Client: The target is a T9SS type A sorting domain-containing protein from Bacteroidota: MIVSVHIEKKTNRLIVHHTECSANTIYDIYNSSGQIKLFGFLSSEPKTSIDISQLPKNGYFIQIITKGNVFRKAFKLE

The starting binder is a nanobody, numbered sequentially along its chain: DVQLVESGGGLVQPGGSLRLSCAASESIFRFPLMAWYRQGPGEQRELVAVIIRGGSGKYADSVKGRFTISRDNAKNMVYLLMSNLRPEDTAVYYCNRVYRDPWGQGTQVTVSS

Predicted starting complex, target first:
Amino acid sequence: MIVSVHIEKKTNRLIVHHTECSANTIYDIYNSSGQIKLFGFLSSEPKTSIDISQLPKNGYFIQIITKGNVFRKAFKLE
Amino acid sequence: DVQLVESGGGLVQPGGSLRLSCAASESIFRFPLMAWYRQGPGEQRELVAVIIRGGSGKYADSVKGRFTISRDNAKNMVYLLMSNLRPEDTAVYYCNRVYRDPWGQGTQVTVSS
């Protein structure tokens, strides 16, 4: 279960807090046009830190794909 | 619905290599993510590798440096090149659109000395 998503500006990281989930749960980050810019796996620990330093300033969504469920949340870089 | 047919599995010795293939019944270009999963005896299905439409791949830690995922959008194929295989890689391997029905039958990989 996804608890929160926030930007840690000092480190240029997107911080995802979640409950226990599969070590192989996929996330993707896409822009307003639907283009995937980043993807990877959630950590087995309840916190995943994603390096977003290479993303241009824009609006984005993070999508987290679990068995039978999809979580989606918007965020904006500057 | 897309049909997925996995092939290329078999019995190999530790340290060996295999290339798995996944044939899709329709264009995979429409699917931004394609993935390989595996399910060992008595285990849950786990994600092994994922690849985006543009060809960049990500891997579970257990297979990094040993497995390579690729896709040929023109041929509607997804591949998994497995090298330096270990007994713990023994599983039925599936390709999928990332946890979307339907699943294929899978292809058995057995790594045994």

What does the site look like?

Consultant: It is a largely hydrophobic surface, with target I26, F39, F41 and I65 on strands and N24, I36 and K67 in loops. The binder's P32 and L33 in CDR1 rest on I36. In CDR2, V50 meets I26, F39 and F41, while I52 and K58 lie against F39. In CDR3, V98 contacts I26 and I65, and Y99 contacts K67. Framework residues E46 and L47 hydrogen-bond to N24, and L47 also packs against N24, I26 and F41.

All structures and outcomes here are computed, not measured in an assay.

Client: How would you categorise the first step, S56G with G57Y in CDR2?

Consultant: Affinity-neutral, by prediction. Both positions only graze target F39, before and after. Binder K58 gains contact with target F41 while V50 loses it. The starting design remains the incumbent, the best so far.

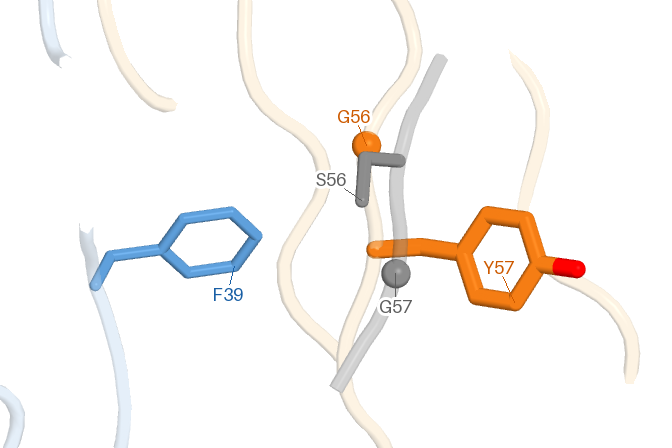
S56G and G57Y near target F39, with old side chains gray, new ones orange and target residues blue. Here and below, any dashes link polar atoms that lie close in one sampled model; the text follows the consensus of the predictions, so the two can differ.

Client: Which binds more tightly, the incumbent or a variant with Y99A in CDR3?

Consultant: Neither; they look equivalent in the prediction. Tyrosine leans on target K67, whereas alanine just brushes I65. That suggests the ring contributes little.

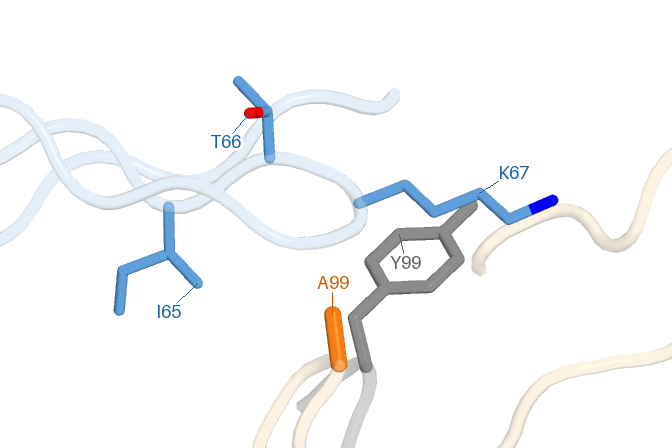
Y99A beside target I65, T66 and K67.

Client: Is V50Y with Y99G expected to increase affinity?

Consultant: No; a decrease is expected, and the variant has no reliable pose. Binder V50 sits among target I26, F39 and F41, where tyrosine may be too bulky. Glycine could also loosen CDR3, so neither substitution can be singled out.

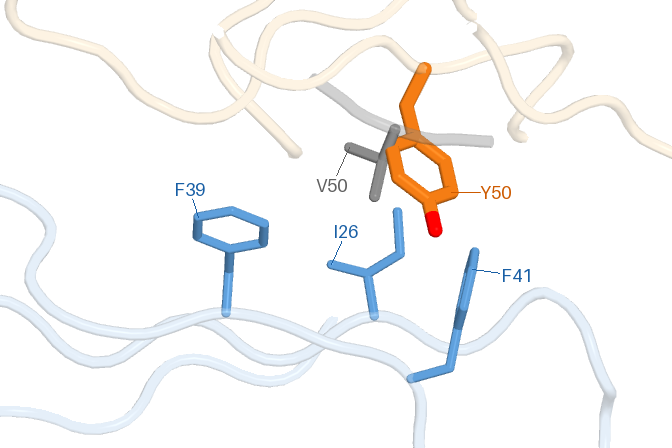
V50Y with target I26, F39 and F41.

Client: Suppose someone swaps in K58E and Y59E in CDR2. Is that an upgrade?

Consultant: No, a predicted downgrade, with no trustworthy placement. In the incumbent, K58 lies against target F39 and Y59 skims F41. Two carboxylates may be poor neighbours for those nonpolar rings.

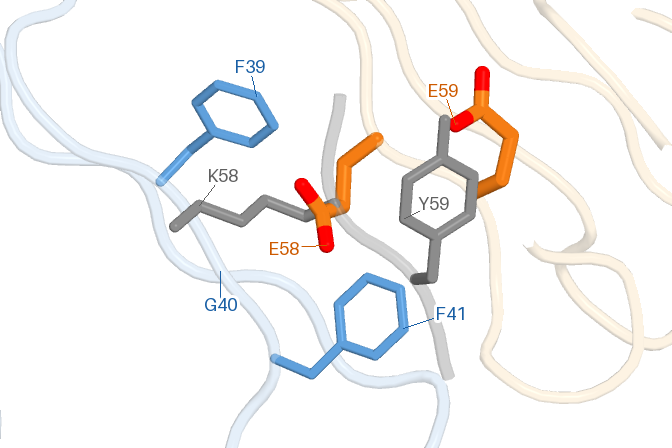
K58E and Y59E near target F39, G40 and F41.

Client: Where do you class I52M with V98L?

Consultant: As affinity-neutral in the model. The longer M52 keeps target F39 and reaches I36, but L98 keeps only I65, losing I26, and binder V50 slips off F41. These gains and losses may cancel.

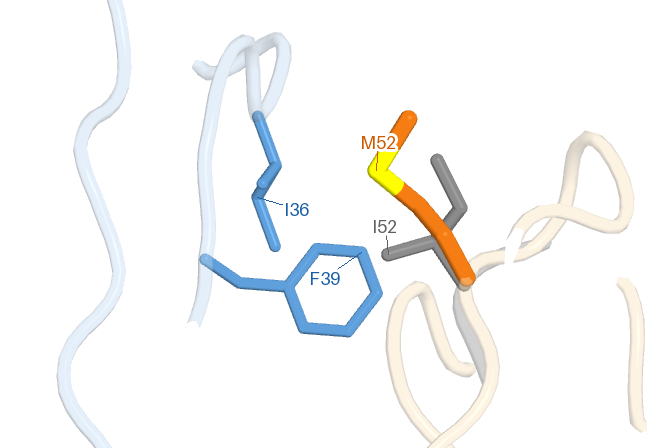
I52M beside target I36 and F39.

Client: Does the S56A variant or the incumbent hold the target more tightly?

Consultant: Neither is predicted to lead. Alanine, like serine, hardly reaches target F39, so the hydroxyl seems dispensable. Binder L47 stops packing against target N24, at no evident cost.

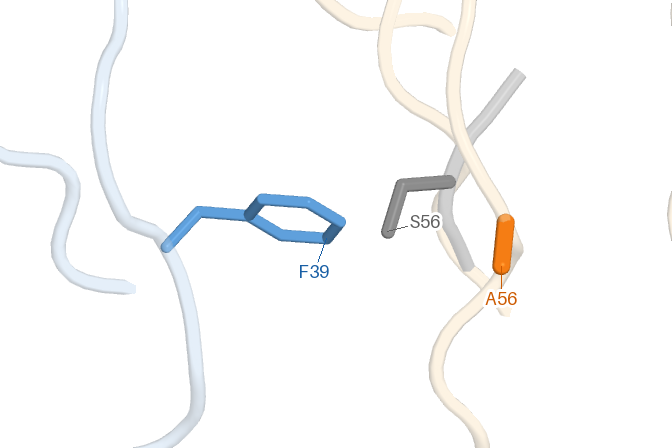
S56A near target F39.

Client: Should P32A with S56H raise affinity?

Consultant: No change is expected. Histidine settles against target F39 and binder K58 picks up F41, but A32 in CDR1 gives up proline's contact with I36. It may be an even trade.

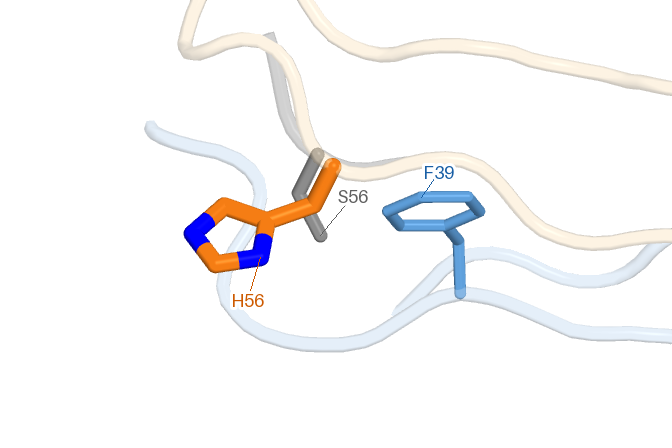
S56H beside target F39.

Client: Would swapping in S56Y and Y99R be an upgrade?

Consultant: No, a modelled downgrade, and the pose is uncertain. Arginine replaces a ring resting on target K67, so like charges might repel. The new bulk near target F39 could also matter.

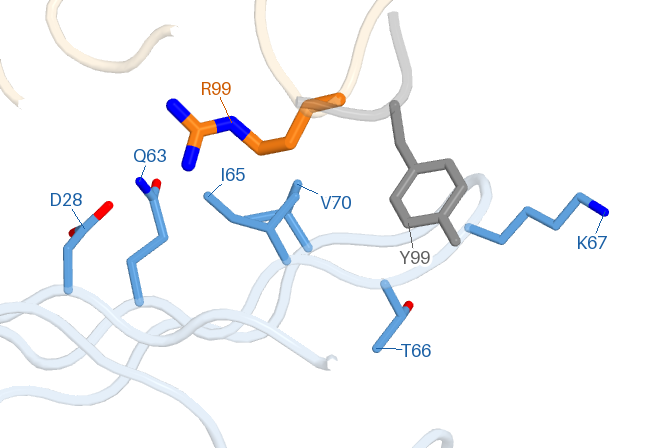
Y99R laid onto the earlier design's pose, with target D28, Q63, I65, T66, K67 and V70.

Client: What category fits K58Y with Y99E?

Consultant: Predicted affinity-reducing, again without a dependable pose. Glutamate might seem a natural partner for target K67, but this pair shows no benefit. Replacing binder K58, which lies along target F39, could equally be responsible.

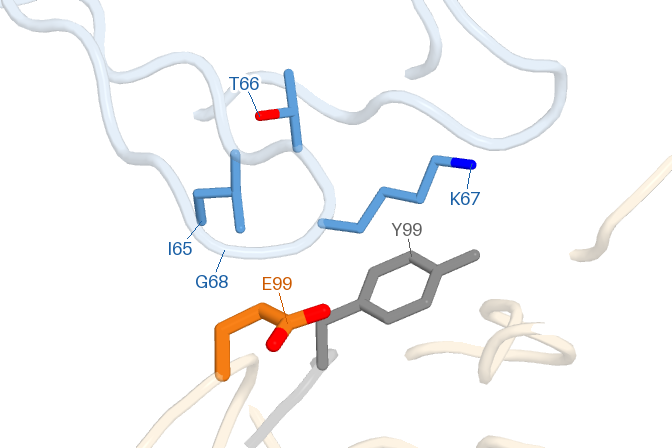
Y99E near target I65, T66, K67 and G68.

Client: Between G57A and the incumbent, which binds more tightly?

Consultant: The G57A variant, by prediction, and it becomes the incumbent. Alanine, like glycine, only grazes target F39. Binder K58 gains F41, but it also does so in earlier neutral steps, so the contacts don't explain the improvement. Alanine restricts the backbone more than glycine and may steady CDR2.

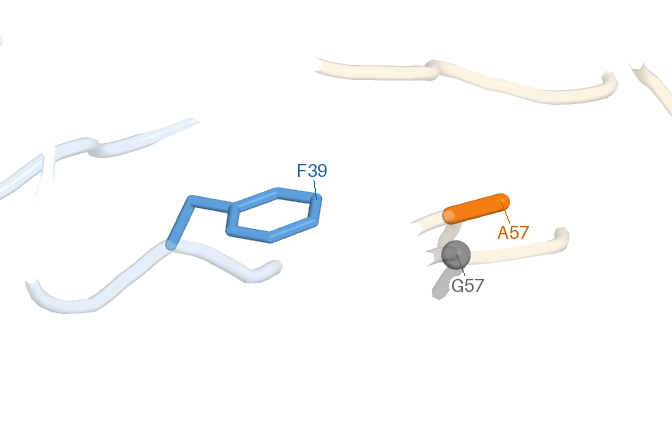
G57A near target F39.

Client: With A57 carried forward, is S56R expected to increase affinity?

Consultant: No; the expectation is about the same affinity. In this incumbent, S56 already rests on target F39. Arginine keeps that contact and hydrogen-bonds to the backbone of target K37, apparently too little to matter alone. S56 stays.

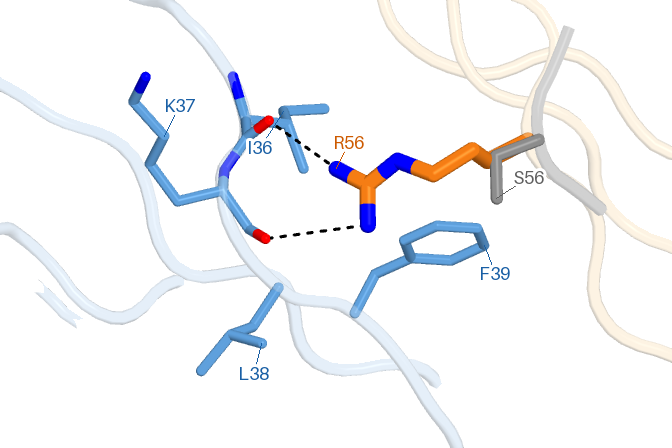
S56R with target I36, K37, L38 and F39.

Client: Suppose I52V and K58R go in. Does binding improve?

Consultant: No, a large predicted downgrade, with no convincing pose. Binder I52 now spans target I36 and F39, and K58 spans F39 and F41. Valine is a carbon shorter and arginine has a broader tip, so either conservative substitution might spoil a close fit.

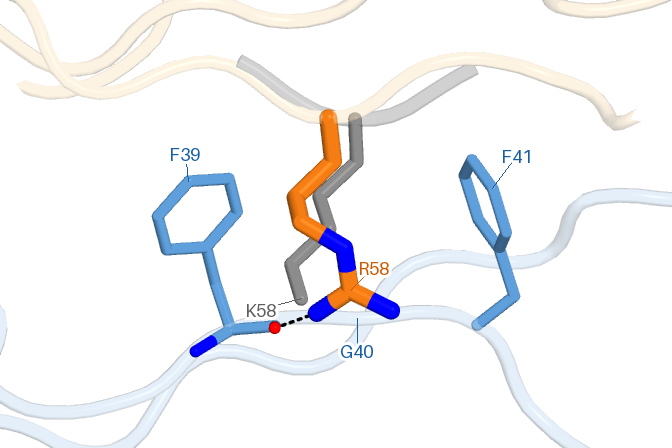
K58R near target F39, G40 and F41.

Client: How do you categorise I52F with A57L?

Consultant: Strongly affinity-reducing in the prediction, and the binder can't be placed with confidence. Both substitutions add bulk near target F39. Crowding is plausible, though tyrosine is tolerated at 57 in the first step, which casts some suspicion on F52.

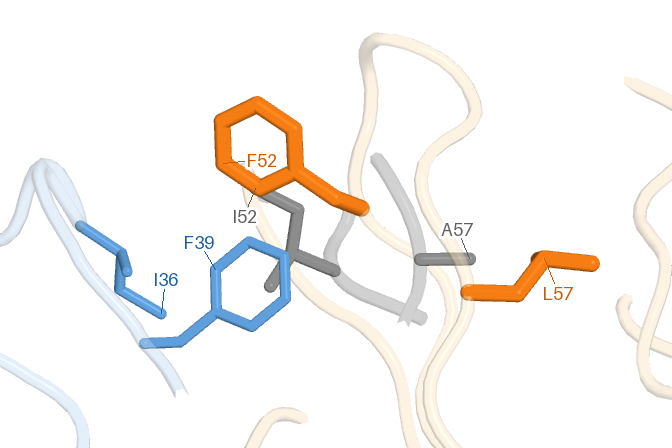
I52F and A57L near target I36 and F39.

Client: Compare S56R plus Y99L with the incumbent. Which is tighter?

Consultant: The variant is predicted to be far tighter and becomes the incumbent. R56 lies on target F39 and hydrogen-bonds to the backbones of both I36 and K37. Where Y99 contacts target T66 and K67, leucine packs against I65 and T66.

Since S56R alone is neutral, Y99L makes the difference, although it may need R56 alongside. Leucine's branched, nonpolar side chain plausibly suits target I65.

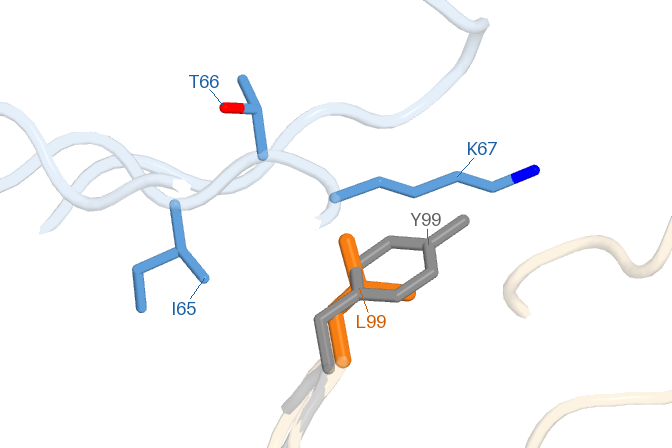
Y99L beside target I65, T66 and K67.

Client: Keeping R56 and A57, is L99T expected to increase affinity?

Consultant: No; a large decrease is expected. The shorter, more polar threonine loses target T66 and scarcely reaches I65. This single substitution supports the idea that leucine's packing matters.

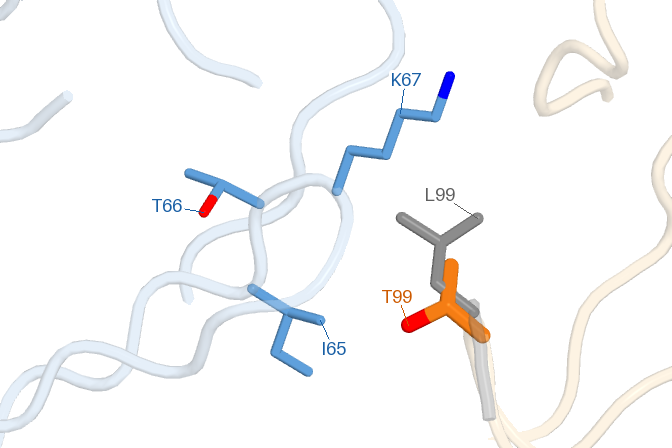
L99T beside target I65, T66 and K67.

Client: And if someone swaps in Y59I and L99N, is that an upgrade?

Consultant: No, a steep computed downgrade. I59 skims target F41 much as tyrosine does. Asparagine is close to leucine in shape but polar, and only brushes target I65, T66 and K67. Binder L47 trades its packing on target N24 for a backbone hydrogen bond. Lost packing at 99 would match the threonine result, though Y59I may contribute.

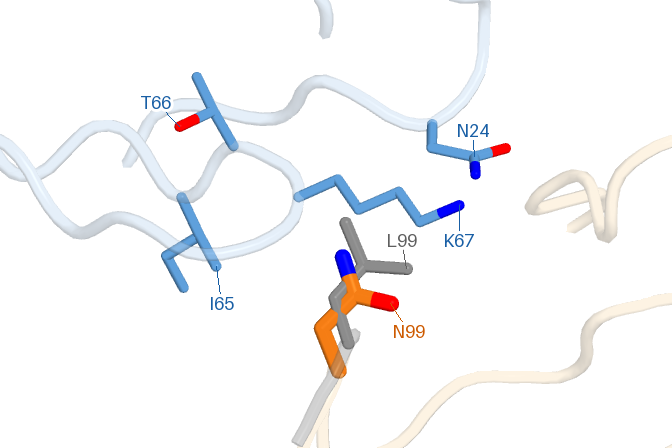
L99N with target N24, I65, T66 and K67.

Client: Which design comes out best overall?

Consultant: The one carrying S56R, G57A and Y99L: DVQLVESGGGLVQPGGSLRLSCAASESIFRFPLMAWYRQGPGEQRELVAVIIRGGRAKYADSVKGRFTISRDNAKNMVYLLMSNLRPEDTAVYYCNRVLRDPWGQGTQVTVSS

It is predicted to bind far better than the start, with moderate confidence in the modelled interface.

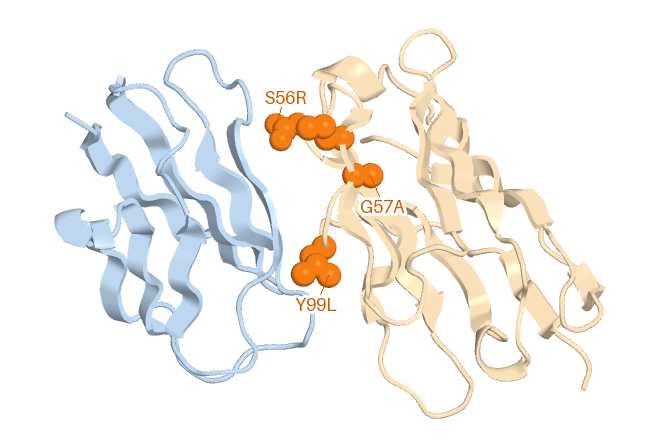
The whole final complex, with the target pale blue, the binder pale orange and side chains that differ from the start as orange spheres.

Client: So what does this target want from a binder?

Consultant: The predictions favor close nonpolar packing. Binder L47 and V50 cover target I26 and F41, while V50, I52 and K58 surround F39. P32, L33 and I52 meet target I36, and V98 bridges I26 and I65.

The clearest preferences are leucine at binder 99, against target I65 and T66, and alanine over glycine at 57. Position 56 accepts several side chains, and arginine there reaches the target backbone, with no predicted gain on its own.

The predictions argue against threonine at 99 and, less directly, asparagine. Evidence from paired substitutions also suggests avoiding charge or glycine at 99, aromatic bulk at 50 or 52, and shortening I52. Every variant that replaces K58 fares worse, though always with a second substitution, so lysine is the favored choice there.